Mutating a minibinder against a DUF861 protein

The target was a DUF861 domain-containing protein from Pigmentiphaga aceris: MPVTVLSQTSTVALPEDGPLLASLTDPASRTGTLHIPLEGAGDNRTGVWECTPGRFARQLKNAELMHIVAGSCTFTPEGGEPHAISAGDTLFFPAHTRGMWEIHQTLRKVFVVFADIPEQ

The starting design was a minibinder of 91 residues: MEIVVVEKVINYDDSTKLSDVYNALEKIVNDNLAKGKGVDLRLKITFNLQGKTTRRRLSKIIKNQGHFIGFMVDFVALLAEALGLDFSDEH

Structure prediction before any mutation:
Amino acid sequence: MPVTVLSQTSTVALPEDGPLLASLTDPASRTGTLHIPLEGAGDNRTGVWECTPGRFARQLKNAELMHIVAGSCTFTPEGGEPHAISAGDTLFFPAHTRGMWEIHQTLRKVFVVFADIPEQ
Amino acid sequence: MEIVVVEKVINYDDSTKLSDVYNALEKIVNDNLAKGKGVDLRLKITFNLQGKTTRRRLSKIIKNQGHFIGFMVDFVALLAEALGLDFSDEH
């Protein structure tokens, strides 16, 4: 089984996804995503994601571990208190986390989306 | 807490901006919350997008801003369905 290296994640070019449908700001937040398949990781998905400044409401259907490599944002969970997030932070979001994202400086993350974590 | 029922009909077409819908609904919710009142927010939505018509309903009792955030997550999910998109935070 090979070791996979996610090289230079803070700067690697990402395929563009375009404007975010849910964006509440003008111009809309734009995202980019590089999917990195991992041999031996089953249905778990990994990659690098980037999002430009803007505000949007979103649900994470699957549990997700995020390591922030650049930028800053505020995430306010539904019914909870805002969390300030910046480069260097690592975060775990349970499945079905809902809330408001506000991207202040273009945010770039390395992520793992976990398949098959039961809903609690 | 007193709950005010608010019923709205929304026509969402290719020219409609989500931010305009969000801001209009947020104002209704915030005006009532400032008076100490919650909102039973009930929408009948007609999406006329890309030549296709889809009708949906969305309703939720909103007692604080967090409940409104959740309401809008649900609204965007309905919008994505109307556009034939997979609206998830899967990458």

All structures and binding outcomes described here were predicted by computer, and none was measured.

The site spanned a hydrophobic target loop carrying L21, A22 and L24, and a stretch of strand surface including target A57, R58, R98 and M100. The binder's first helix met the loop through L18, S19 and Y22. Its second helix laid I69, V73 and D74 against the strands and reached the loop with V76, L79 and L83. The binder's C-terminal tail extended toward target R45, W49, K61 and E64.

Each step mutated the parent sequence, meaning the best design up to that point. Mutations were always in the binder, and residues of the target are identified as such.

Step 1 was Y22→R + F87→I. Y22 rested against target L24 and M100, while F87, in the tail, had no stable partner on the target. The variant scored far below the parent sequence and could not be placed reliably. A charged side chain may have suited those nonpolar neighbors poorly, but the loss of F87 could also have been responsible.

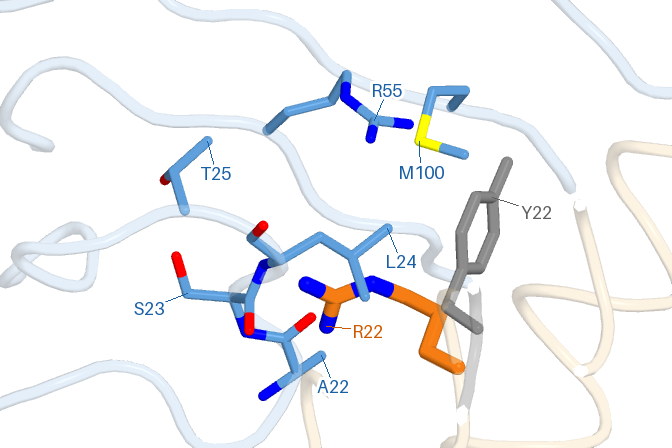
Y22→R is overlaid on the earlier pose near target L24, R55 and M100, with the old side chain gray, the new one orange and target residues blue. Each close-up shows one of several predicted models, with close polar atoms joined by dashes; the text goes by what most predictions agree on, which may be fewer bonds.

Step 2 combined T53→V + E90→Q. T53, in the third strand, made no lasting contact, whereas E90 formed a salt bridge with target R45. The pair was computed to be strongly unfavorable, and no dependable binding geometry emerged. Glutamine has nearly the shape of glutamate without its charge, so the missing ion pair was a plausible cause.

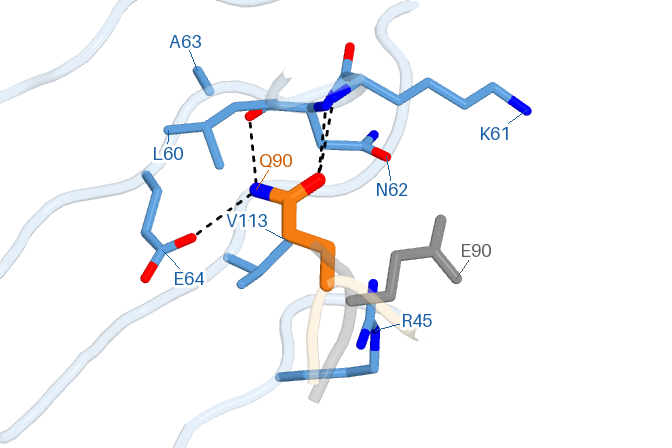
E90→Q is shown with target R45, K61, N62 and E64.

Step 3 introduced G66→Q + F87→D. G66, in the second helix, only grazed target E78 and G79, and F87 had no steady contact. This design fell far below the parent sequence, with its placement uncertain. There may have been no room for glutamine at 66, or aspartate at 87 may have disturbed the binder itself.

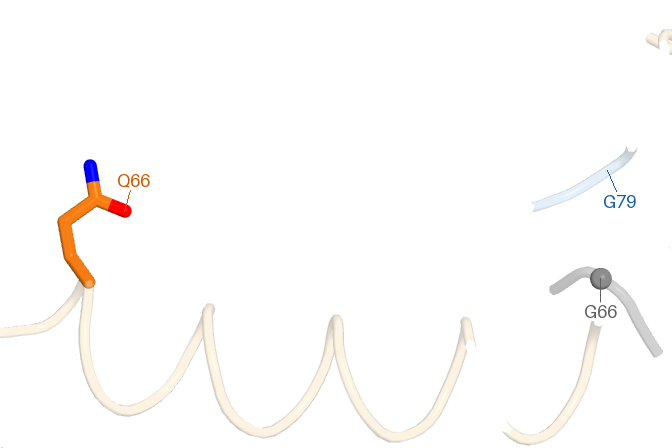
G66→Q is overlaid on the earlier pose beside target G79.

Step 4 was V73→E + E90→K. V73 nestled against target A57, R58, Q59 and R98, and E90 paired with target R45. The computed effect was highly unfavorable. The binder shifted, with E73 touching target R58 and hydrogen bonding to the backbone of target Q59, while K90 merely brushed the surface around target R45 and W49. V76 gained target L21, but packing on target M100 was lost, as was a salt bridge from binder K60 to target E78. Either the charge reversal or the new charge in a packed position could have displaced the binder.

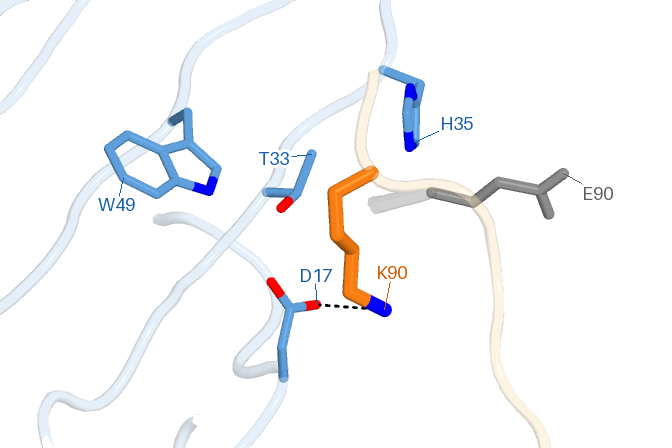
E90→K is shown near target T33, H35 and W49, with the old binder overlaid on the new pose.

Step 5 made the single mutation Q50→K, at a loop position with no regular target contact. It scored above the parent sequence and was carried forward. K50 made no steady contact either, although I69 now also packed against target T76. The contacts offered no direct explanation for the gain.

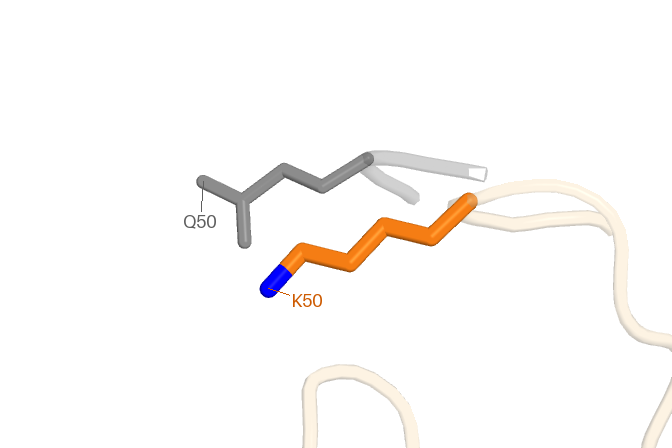
Q50→K is shown with no target residue close enough to draw.

Step 6 tested L79→Y. In the second helix, L79 had touched target L21 at the start but no longer did so consistently. Tyrosine scored far below leucine and left the complex poorly defined. Interface contacts did not account for this; perhaps the larger, more polar ring upset the binder's own packing.

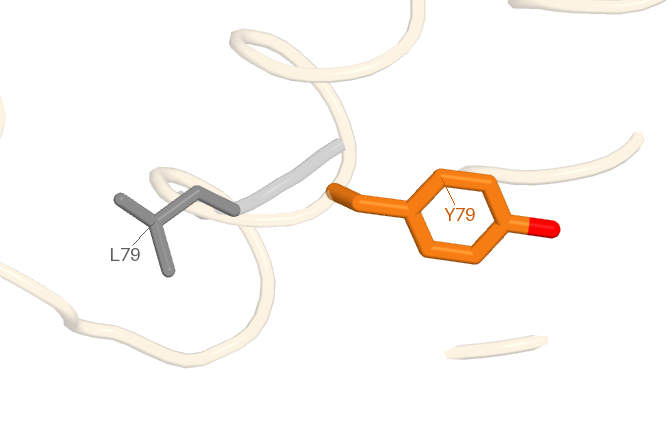
L79→Y is overlaid on the earlier pose, with no target residue near enough to draw.

Step 7 was G66→R. In the parent sequence, G66 now shared a backbone-to-backbone hydrogen bond with target G79. The mutation was computed to be very unfavorable, and no reliable pose was found. Together with step 3, this suggested that the chains approached too closely here to admit a long side chain.

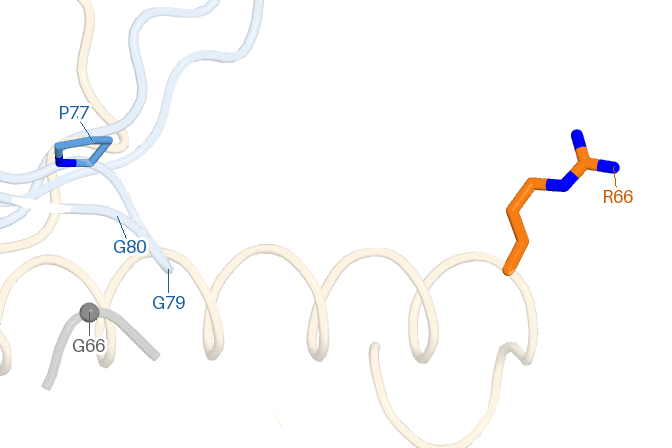
G66→R is overlaid on the earlier pose by target P77, G79 and G80.

Step 8 paired S19→L + V73→E. S19 lay against target L24, and V73 against target A57, R58 and R98. The result scored far below the parent sequence, without a trustworthy placement. Both variants containing E73 had now fared badly, hinting that the position favored nonpolar packing despite the nearby arginines, although E73 was never tested alone.

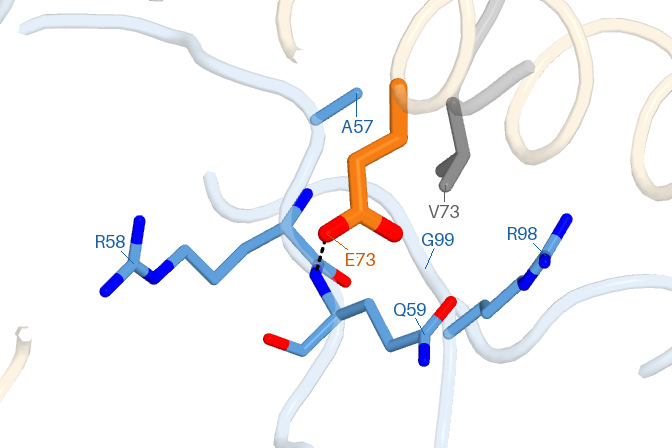
V73→E is shown among target A57, R58, Q59 and R98.

Step 9 changed the second helix with G70→A + V76→F. The G70 backbone hydrogen bonded to target R98, and V76 touched target A22. The combination was computed to be favorable and became the parent sequence. A70 kept the hydrogen bond and added packing on target E78, while F76 covered both L21 and A22 of the target. Salt bridges appeared from binder K17 to target D26 and from binder E26 to target R55, and S19 reached target T25. Y22 lost target M100, and binder K60 lost its bridge to target E78. The ring probably covered the hydrophobic loop better, and alanine may have steadied the helix, but their contributions could not be separated.

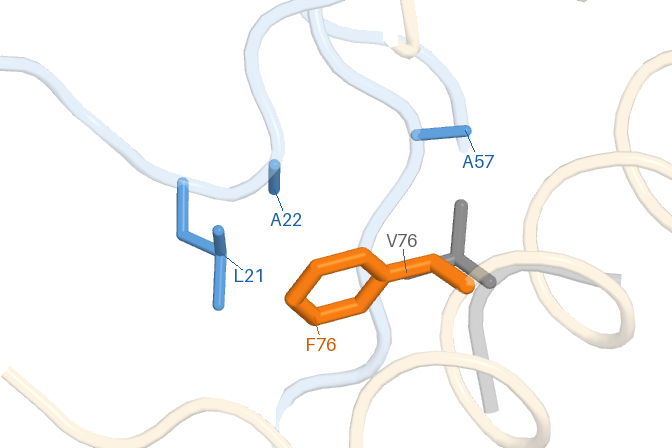
V76→F is shown with target L21, A22 and A57.

Step 10 was Y22→N + S88→R. Y22 now packed against target L24 and R55 and hydrogen bonded to the latter, while S88 touched target K61. The variant scored about level with the parent sequence, which was retained. N22 still met target L24, R88 only skimmed target R45, and H91 gained target V113. Unless the mutations offset each other, the ring at 22 was dispensable, so its loss alone seemed a weak explanation for step 1.

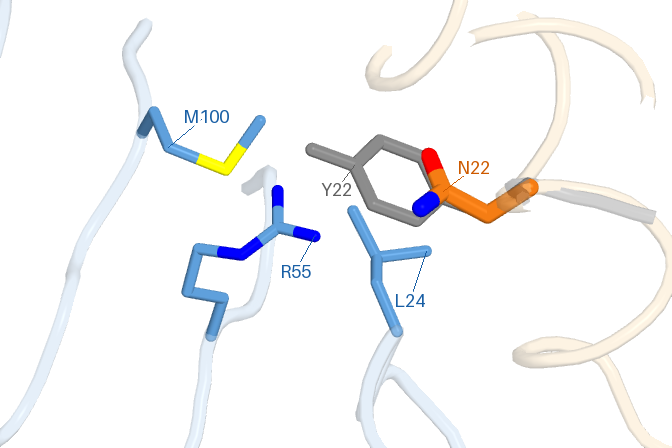
Y22→N is shown with target L24, R55 and M100.

Step 11 tried A80→F, at a second-helix position lacking any persistent target contact. It scored far below the parent sequence, and the binder could not be positioned with confidence. No lost contact explained this, but a ring in space previously filled by a methyl group may have crowded the fold or the interface.

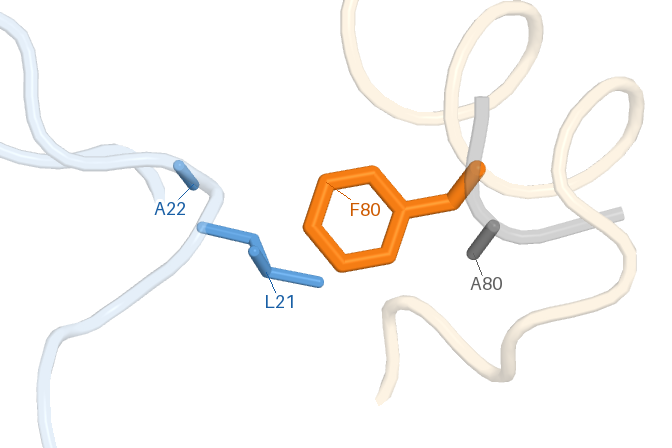
A80→F is shown near target L21 and A22.

Step 12 combined N23→D + H91→Q. N23, in the first helix, lightly touched target L24. The terminal H91 lay against target W49 and hydrogen bonded through its backbone to target R45. The pair was computed to be strongly unfavorable and gave no convincing complex. Removing the ring next to tryptophan, or placing a charge beside leucine, might each have contributed.

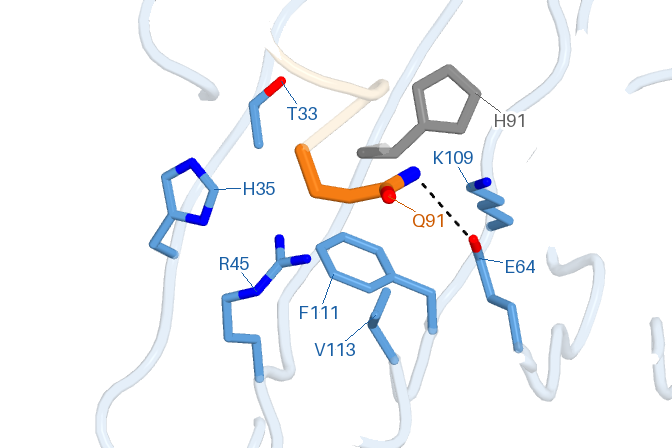
H91→Q is shown with target R45, E64, K109 and F111.

Step 13 was L18→S + S88→M. L18 packed against target A22 and L24, and S88 against target K61. This variant scored far below the parent sequence, its binding geometry unresolved. Because position 88 had accepted arginine in step 10, the likelier cause was the exchange of leucine for a small polar residue on the hydrophobic loop.

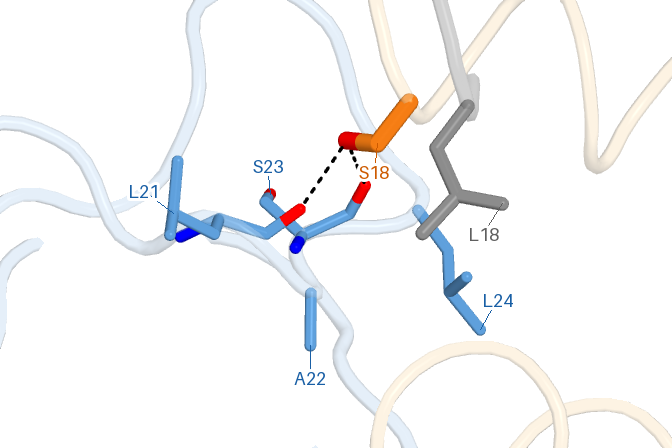
L18→S is shown beside target L21, A22, S23 and L24.

Step 14 tested L18→S + E26→I, both in the first helix. L18 contacted target A22 and L24, and E26 formed the salt bridge to target R55. The computed outcome was again very unfavorable. S18 hydrogen bonded to the backbone of target S23, and I26 had no stable partner. F76, L79 and F87 picked up contacts on the target loop, but S19 lost target L24 and Y22 lost target R55. The repeated result suggested that a hydrogen bond was a poor substitute for leucine's packing.

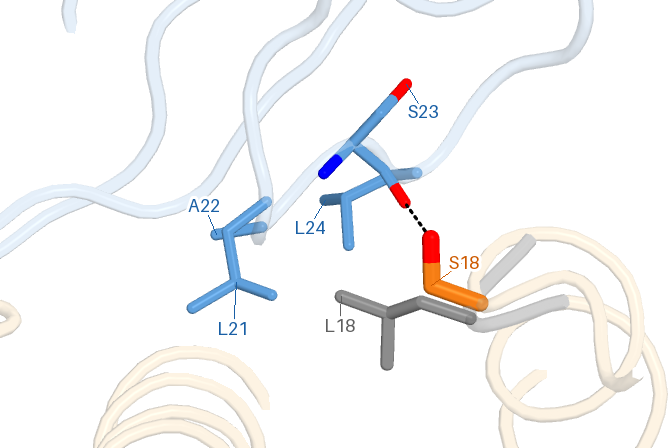
L18→S is shown against target residues L21 through L24.

Step 15 made E90→I alone, at the tail residue paired with target R45. Isoleucine scored far below glutamate, and no credible pose remained. This single mutation supported the reading of steps 2 and 4: polar, positive and hydrophobic replacements had all accompanied large losses, so the negative charge probably mattered.

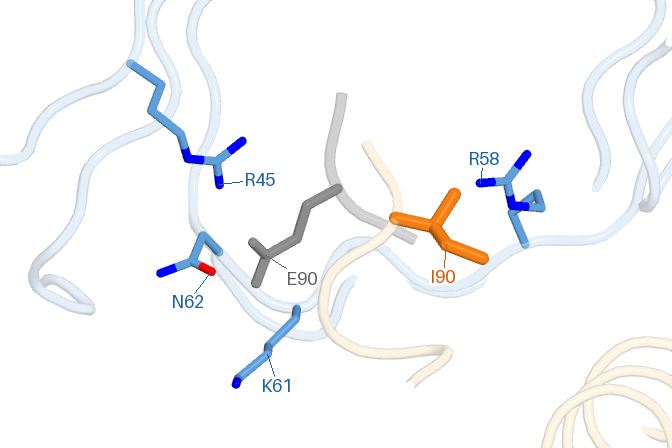
E90→I is overlaid on the earlier pose near target R45, R58, K61 and N62.

Step 16 was L18→V + D74→I. L18 sat on target A22 and L24, and D74 formed a salt bridge with target R98. The change was computed to be highly unfavorable, leaving the binder's position uncertain. Valine may have been too short to reach the loop, and isoleucine could not form an ion pair; either might have sufficed.

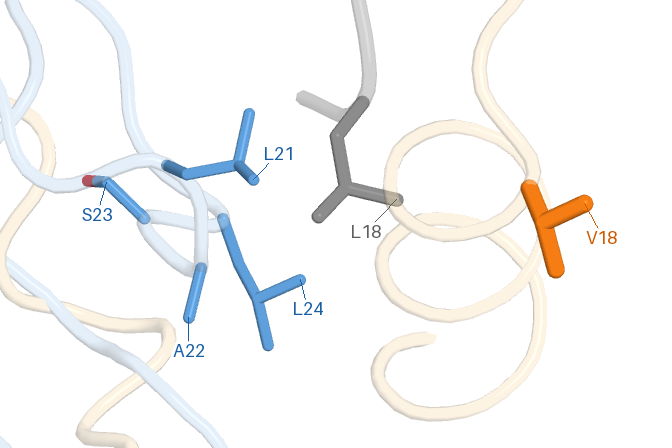
L18→V is overlaid on the earlier pose by target L21, A22, S23 and L24.

Step 17 combined E26→R + F76→Y. E26 was paired with target R55, and F76 lay on target L21 and A22. The variant scored above the parent sequence and replaced it. Y76 kept those contacts and extended to target R58, whereas R26 put a positive charge near target R55. Since that arrangement would ordinarily be repulsive, tyrosine's added reach was the easier explanation, although neither mutation was isolated.

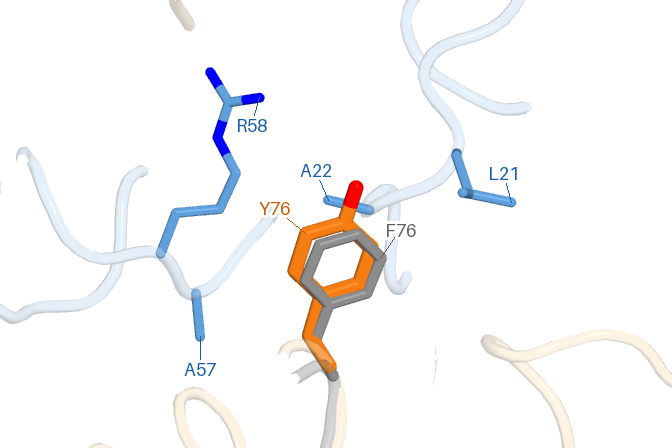
F76→Y is shown with target L21, A22, A57 and R58.

The design from step 17 was the best overall and scored far above the start. It carried E26→R + Q50→K + G70→A + V76→Y, and its interface was predicted with confidence. Its sequence was: MEIVVVEKVINYDDSTKLSDVYNALRKIVNDNLAKGKGVDLRLKITFNLKGKTTRRRLSKIIKNQGHFIAFMVDFYALLAEALGLDFSDEH

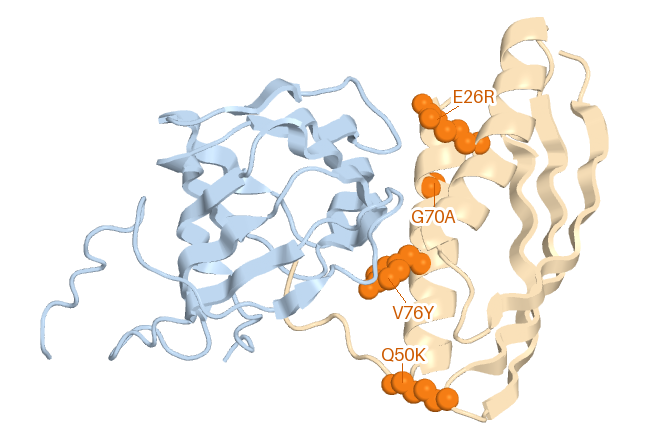
The final complex is shown with the target pale blue, the binder pale orange and the side chains that differ from the start as orange spheres.

The predictions favored a binder that covered the target's L21, A22 and L24 loop with leucine at 18 and an aromatic ring at 76. Along the second helix they favored glycine at 66, alanine at 70, nonpolar I69 and V73 against the target strands, and an acidic residue at 74 facing target R98. Several of these preferences rested on paired mutations, and that for I69 on contacts alone. The tail did best with histidine at 91 near target W49 and glutamate at 90, although the latter's bridge to target R45 was not among the final contacts. Lysine at 50 helped for no evident reason, while the ring at 22 and the salt bridge from 26 appeared optional. The changes to avoid were long side chains at 66, bulky rings at 79 or 80, a smaller residue at 18, a negative charge at 73, and removal of the acid at 90 and possibly at 74.